Nanobody design against an Alphaproteobacteria esterase

Target esterase: MLDLIGSILPRRQSSDWASAVEAIRAGAAFLAQGASYSYLRARSLMAGPRLFQDEGFGFALKICKWEGFAVAAQDLILMIEAEVRPHLPADPKARAAGLAELYRTVLAAEELPEHRKERGWDDVIEEFDRRLEVYMDKPPLKPDAISIATALRLLDHAPIDSAVREADKMMVVNNVAFRFIDYQSTLRKRIDLVAFARQLSDRMVAVS

Starting nanobody, numbered sequentially along the chain: EVQLVESGGGLVQAGGSLRLSCVASGITDSTNFEAWYRQPPGNERDWVATIKREYIKYADSVKGRFTVSRDNAKNTLYLQMNSLEPEDTATYYCWDISRNIWGQGTLVTVSS

In silico complex, binder last:
């Protein structure tokens, strides 16, 4: 998510694993960048190109976008699983393991951002493992419930005063939910979800 | 209201070291983005480093020589400056990016 290329989404529906991984990566970048920029423009006291060109603020903005990307990828994976769960193994541990592998693959498709070069994504990967353990035993969540995690991550890393971020919490949660709900139709156009579910199911069966 | 006060500036010979401090006079949140900037005499303000928790980035001109750290218990941001060069001569400012609050600055003069 180092540039706008991440916001240019594939036009063709795809069924192969690599294309689905790329669609998830691109979608996560699109959602995280859109939500981050929307919030920062609404709340920046020095709105305009001058602030967004400052090197110190630019690093803060990159952290916000990248941290948002990491959790948006989790939420997209959960949205896909929720839609295609009837095609996946009944065993929640098999599903969790397969989704965890998919997530690591999506993260590996990006070069680590500078702030993560020493530590990688291990903490975020472990957080997703815990989410999967809880959620795979439950009925599938809807996009607005899933996307709360992205909103909270963006708020935690936005270069905005903490009292203002707290006051803005519901506004940001709702805006992010709207973006994920709108994106759901795009996701169905970009990924042949039934064909992808078969590939995902094969990987999940190998794990038990 | 939060105010930021820098200290630790002074005159030092090239090759020497200084440690700058930025103390917040009010309550501040350790989750905010903070930064060091410097303004050389007669020049525009330049970015030095940005920090939030463990995430730190330095300007290329100071990498390996300067280290940013934060003492959350003392609500203080530090800049350790080693291997100082005359080109490091500047007024150094801390900036709470999240609140958009600047300190008044502390002068560092590096003599050859």
């Amino acid at each position: 998510m180092l540039d706008l290329i991440g916001s240019i989404l594939p036009r063709r529906q795809s069924s192969d694993w690599a294309s689905a991984v790329e669609a998830i990566r691109a979608g996560a970048a699109f959602l995280a960048q859109g939500a981050s920029y929307s919030y920062l423009r609404a709340r920046s006291l020095m709105a305009g190109p001058r602030l967004f060109q400052d090197e110190g603020f630019g690093f803060a903005l990159k952290i916000c976008k990248w941290e948002g990307f990491a959790v948006a990828a989790q939420d997209l994976i959960l949205m896909i699983e929720a839609e295609v769960r009837p095609h996946l193994p009944a065993d929640p541990k098999a599903r969790a393991a397969g989704l965890a592998e998919l997530y690591r693959t999506v993260l590996a498709a990006e070069e680590l951002p500078e702030h993560r070069k020493e530590r990688g994504w291990d903490d975020v990967i472990e957080e997703f493992d815990r989410r999967l353990e809880v959620y795979m035993d439950k009925p599938p969540l809807k996009p607005d419930a899933i996307s709360i995690a992205t909103a909270l991550r963006l708020l935690d890393h936005a270069p905005i005063d903490s009292a203002v971020r707290e006051a803005d919490k519901m506004m940001v949660v709702n805006n992010v939910a709207f973006r994920f709900i709108d994106y759901q139709s795009t996701l169905r156009k970009r990924i042949d979800l039934v064909a992808f579910a078969r590939q995902l199911s094969d990987r999940m069966v190998a794990v038990s | 209201e939060v105010q930021l006060v820098e200290s630790g500036g002074g005159l030092v010979q090239a090759g020497g070291s200084l440690r700058l401090s930025c103390v917040a006079s009010g309550i501040t949140d350790s989750t905010n983005f903070e930064a060091w900037y410097r303004q050389p005499p007669g020049n525009e303000r330049d970015w030095v480093a940005t920090i939030k928790r463990e995430y730190i980035k330095y300007a290329d001109s100071v990498k390996g020589r300067f280290t940013v750290s934060r003492d959350n218990a003392k609500n203080t941001l530090y800049l350790q400056m080693n291997s100082l060069e005359p080109e490091d001569t500047a007024t150094y400012y801390c900036w709470d990016i999240s609140r958009n609050i600047w300190g008044q600055g502390t002068l560092v003069t590096v003599s050859s």

All structures and binding outcomes here come from computation, not from measurement.

1. Problem: What happens when the binder's CDR3 takes two swaps, Ile97 to Phe and Ser98 to Asp? Solution: Predicted affinity falls sharply. Ile97 rested against target Phe57, while Ser98 touched target Ile160 and shared a backbone hydrogen bond with target Asp161. The candidate cannot be placed reliably, so crowding or repulsion between acids is only a guess.

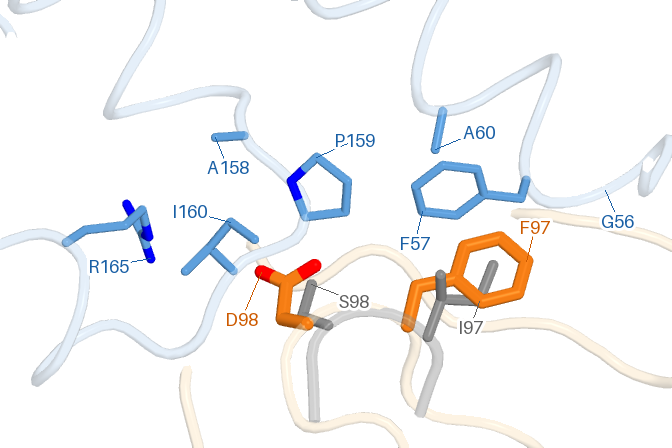
Ile97 to Phe and Ser98 to Asp near target Phe57 and Ile160, with old side chains gray, new ones orange and target residues blue. In every panel, a dashed line is a polar contact in that particular model; the text counts only contacts that most of the models share.

2. Problem: How does the binder respond to Ser30 to Asp in CDR1 and Lys57 to Tyr in CDR2? Solution: Predicted affinity increases. Lys57 formed a salt bridge with target Glu114 but sat near the target's positive Lys62. Tyrosine removes that likely repulsion, packs more broadly and hydrogen-bonds to target His115. Neither residue at position 30 holds a steady contact. This candidate becomes the parent sequence.

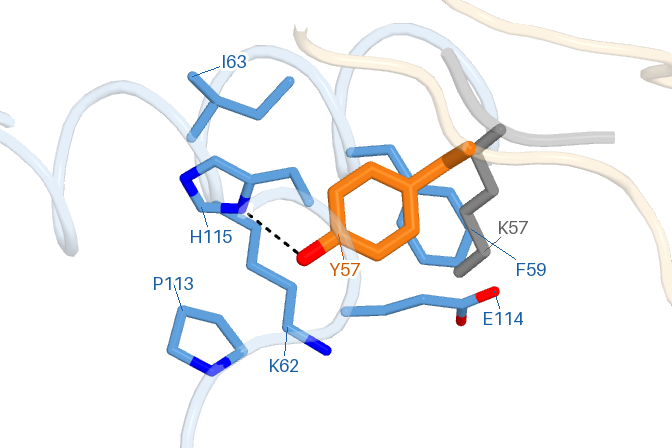
Lys57 to Tyr among target Phe59, Lys62, Glu114 and His115.

3. Problem: What follows from Ile97 to Phe and Ser98 to Phe in CDR3? Solution: The pair is expected to reduce affinity greatly. No dependable pose emerges to compare with the old contacts at target Phe57, Ile160 and Asp161. Two rings may be too bulky here.

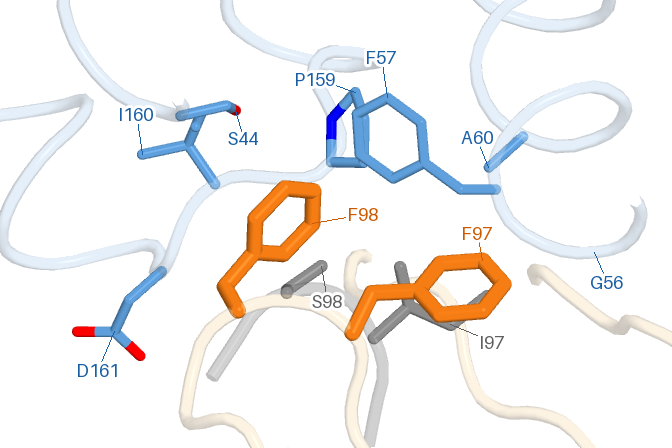
Ile97 to Phe and Ser98 to Phe, overlaid on the earlier pose, near target Phe57, Ile160 and Asp161.

4. Problem: What about Ile97 to Leu with Ser98 to Thr? Solution: Predicted affinity drops steeply. Leu97 still meets target Phe57 and adds target Ala60, but Thr98 loses the backbone bond to target Asp161. Threonine's branch may nudge the loop out of position, though either swap could be responsible.

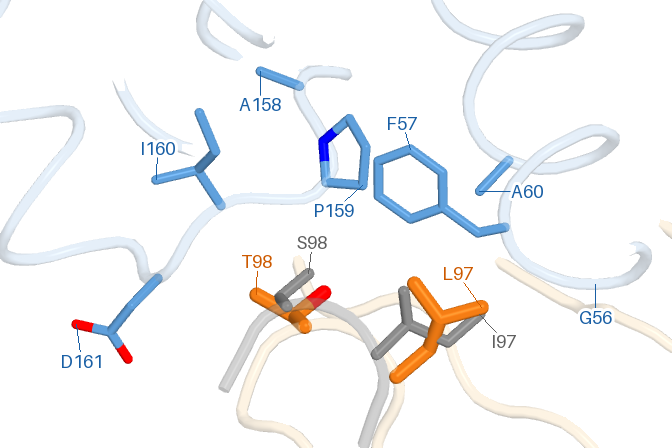
Ile97 to Leu and Ser98 to Thr beside target Phe57, Ala60, Ile160 and Asp161.

5. Problem: How does CDR2 fare with Tyr55 to Phe and Tyr57 to Gly? Solution: Predicted affinity rises. Phe55 keeps the ring's contacts, including target Ile63, His115 and His157, without the hydrogen bond to target Arg116. Gly57 gives up tyrosine's packing and only grazes target Phe59, which binder Thr50 now touches. The contacts do not readily explain the gain. Both swaps enter the parent sequence.

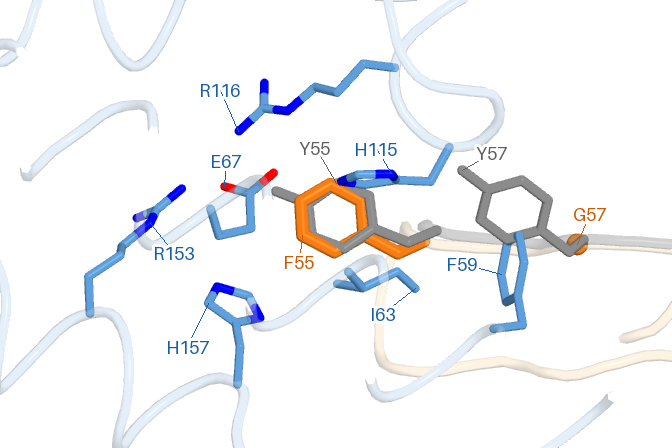
Tyr55 to Phe and Tyr57 to Gly near target Phe59, Ile63, His115 and Arg116.

6. Problem: What comes of Phe33 to Tyr in CDR1 and Glu54 to Asp in CDR2? Solution: Together they are expected to enhance affinity. Tyr33 preserves the packing around target Ala60, Ile63 and Pro159 and adds a hydrogen bond to the backbone of target His157. The shorter binder Asp54 forms a salt bridge with target Arg119 and avoids glutamate's close approach to target Asp123. Either may help, and both join the parent sequence.

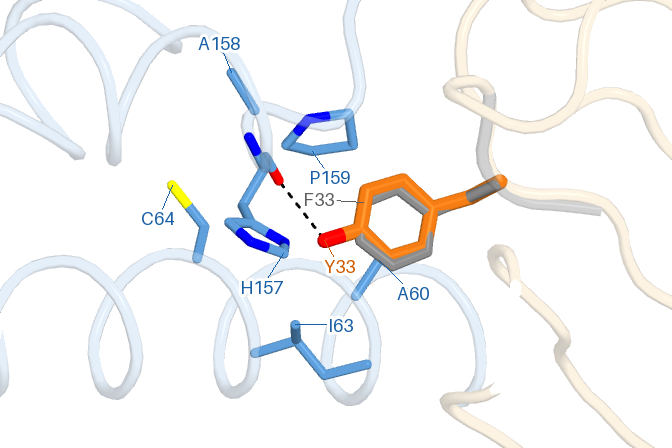
Phe33 to Tyr among target Ala60, Ile63, His157 and Pro159.

7. Problem: What is the effect of Asp29 to Glu in CDR1 and Ser98 to Lys in CDR3? Solution: Predicted affinity decreases. Glu29 loses the hydrogen bond to target Ser162. Lys98 lies against target Pro159 and Ile160 but lacks the backbone bond to target Asp161. A new salt bridge from binder Asp30 to target Arg165 apparently cannot compensate.

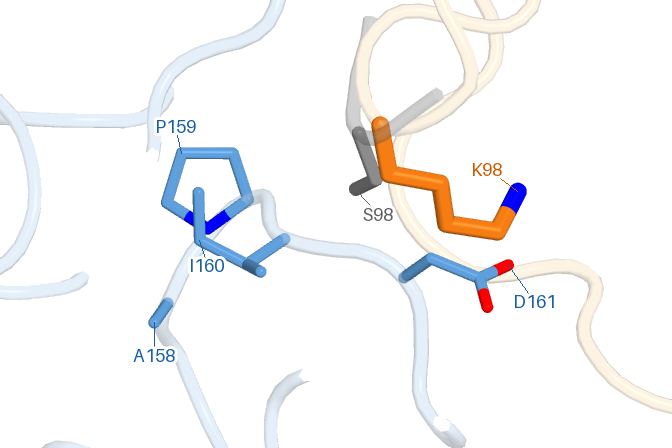
Ser98 to Lys beside target Pro159, Ile160 and Asp161.

8. Problem: Where do Asp29 to Ser in CDR1 and Gly57 to Leu in CDR2 lead? Solution: They are expected to reduce affinity. Ser29 merely brushes target Ser162, where aspartate made a hydrogen bond. Leu57 reaches target Phe59, Glu114 and His115, but binder Thr50 loses its contact with that phenylalanine. Added packing alone is no guarantee.

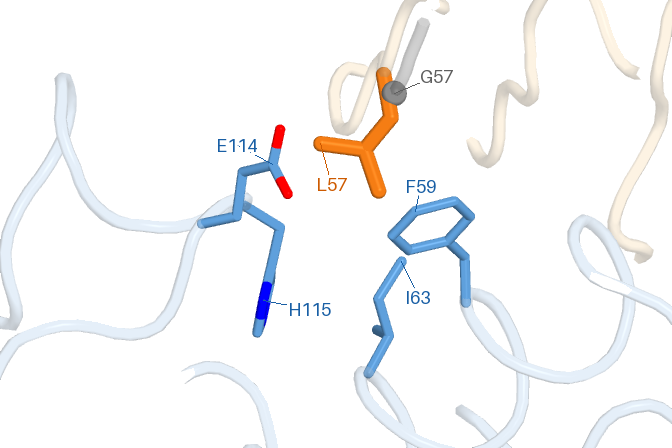
Gly57 to Leu near target Phe59, Glu114 and His115.

9. Problem: How do Lys52 to His in CDR2 and Ser98 to Asn in CDR3 compare with the parent sequence? Solution: Predicted affinity holds about level. His52 retains a hydrogen bond to target His157 but loses lysine's bonds to target Asp156. Asn98 keeps the backbone bond to target Asp161 and adds hydrogen bonds to the backbone of target Ala158 and Ile160. Gains may offset losses, and the parent sequence stays.

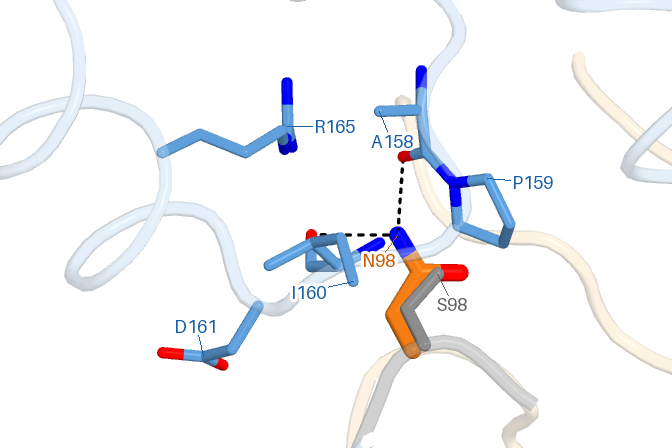
Ser98 to Asn beside target Ala158, Ile160 and Asp161.

10. Problem: What do Asp29 to Glu and Thr31 to Pro do in CDR1? Solution: Predicted affinity is essentially unchanged. The old hydrogen bonds to target Ser162 and Arg165 disappear, but binder Asp30 pairs with that arginine and binder Asn32 bonds to the target's backbone. This loop seems adaptable, which points toward Lys98 as the trouble in candidate 7. Neither swap is kept.

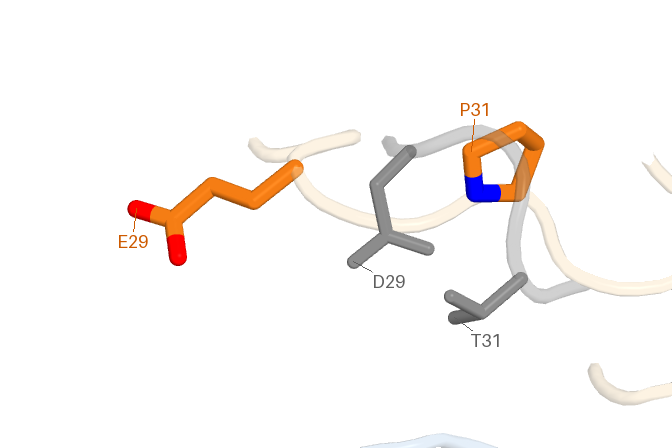
Asp29 to Glu and Thr31 to Pro, with the old binder overlaid on the new pose and no target residue near enough to draw.

11. Problem: What results from Lys52 to Ser in CDR2 and Arg99 to Tyr in CDR3? Solution: Predicted affinity falls. Ser52 no longer reaches target Asp156 or His157. Tyr99 gains a hydrogen bond to target Ser162 but cannot replace arginine's salt bridge with target Asp161. Removing positive partners from both aspartates is the likely cost.

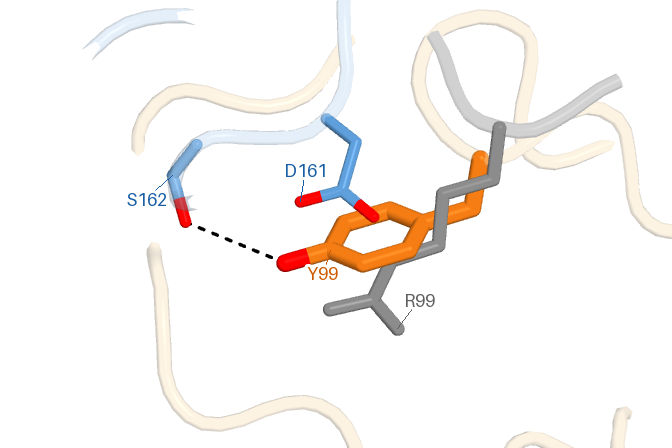
Arg99 to Tyr next to target Asp161 and Ser162.

12. Problem: How do Tyr33 to Arg in CDR1 and Lys52 to Asp in CDR2 turn out? Solution: Predicted affinity decreases markedly. Arg33 bonds to the target's backbone but abandons the ring's packing on target Ala60 and Ile63, and it approaches the positive target Arg165. Asp52 forfeits the salt bridge to target Asp156. Both charges look poorly matched to their surroundings.

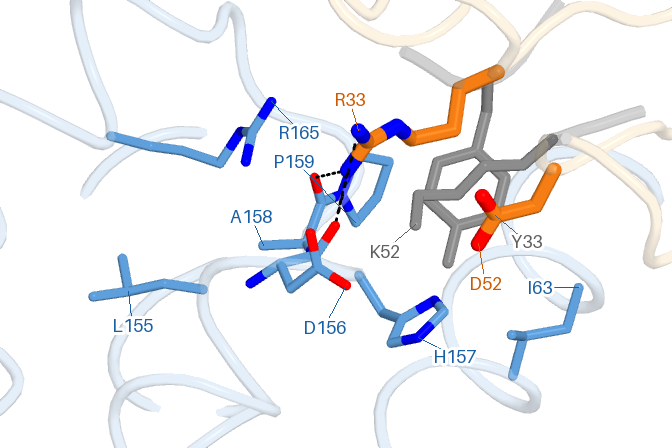
Tyr33 to Arg and Lys52 to Asp near target Ile63, Asp156, His157 and Arg165.

13. Problem: What if the binder takes Asp54 to Tyr in CDR2 and Ser98 to Ile in CDR3? Solution: A decrease in affinity is predicted. Tyr54 trades the salt bridge with target Arg119 for packing and a hydrogen bond to target Asp123. Ile98 lies along target Pro159 to Asp161 without serine's backbone bond. The new contacts seem poor substitutes.

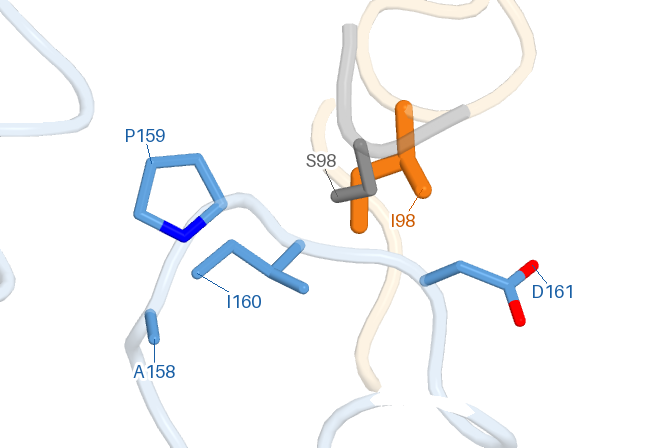
Ser98 to Ile beside target Pro159, Ile160 and Asp161.

14. Problem: And what of the binder's Asp54 to Gly with Ser98 to Lys? Solution: Predicted affinity falls a long way. Gly54 has no side chain to pair with target Arg119. Lys98 again lacks the backbone bond and now sits near target Arg165, a like charge. The steeper drop than in candidate 7 suggests that the salt bridge matters.

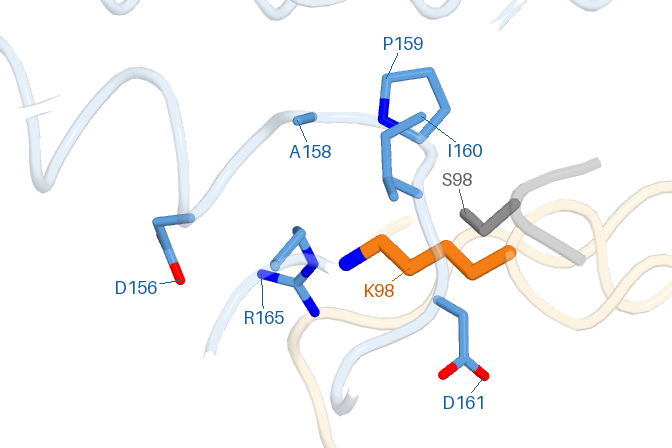
Ser98 to Lys near target Ile160, Asp161 and Arg165.

15. Problem: What do Ser98 to Leu and Arg99 to Ile bring to CDR3? Solution: A large reduction in affinity is expected. Both the backbone bond and the salt bridge to target Asp161 vanish, and binder Trp95 parts from target Leu51 and Asp54. Nonpolar side chains probably leave Asp161 poorly satisfied.

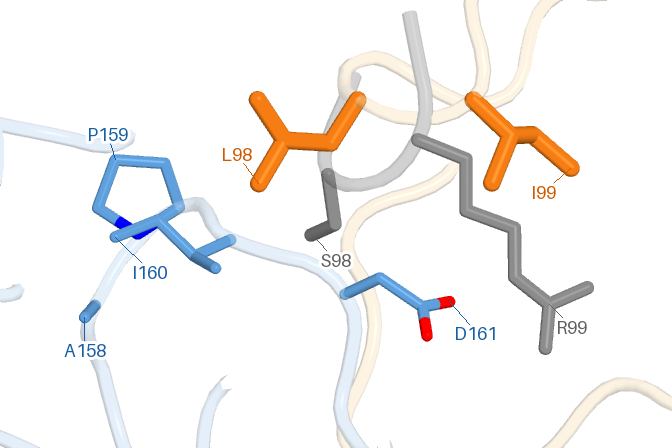
Ser98 to Leu and Arg99 to Ile beside target Pro159, Ile160 and Asp161.

Candidate 6 is the best overall, with predicted affinity far above the start and a confidently modelled interface. It carries Ser30 to Asp, Phe33 to Tyr, Glu54 to Asp, Tyr55 to Phe and Lys57 to Gly.

Final nanobody: EVQLVESGGGLVQAGGSLRLSCVASGITDDTNYEAWYRQPPGNERDWVATIKRDFIGYADSVKGRFTVSRDNAKNTLYLQMNSLEPEDTATYYCWDISRNIWGQGTLVTVSS

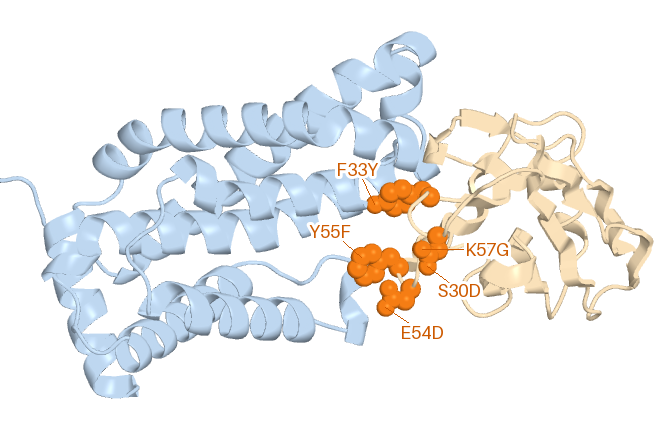
The final complex, with the target pale blue, the binder pale orange and side chains that differ from the start as orange spheres.

The predictions favor aromatic rings at binder positions 33 and 55, both packing against target Ile63 and His157, with tyrosine at 33 adding a hydrogen bond. They also favor matched charges: binder Lys52 and Arg53 with target Asp156, binder Asp54 with target Arg119, and binder Arg99 with target Asp161. In CDR3, Ile97 suits target Phe57, and position 98 does best with a small polar residue, serine or possibly asparagine, that preserves the backbone bond to Asp161. Binder position 57 can stay as small as glycine, and positions 29 and 31 appear flexible.

Every candidate pairs two swaps, so individual roles remain inferences. Still, the predictions argue against bulky, branched or charged residues at binder position 98, against replacing Ile97, and against trading salt bridges for extra packing at binder positions 54 and 99.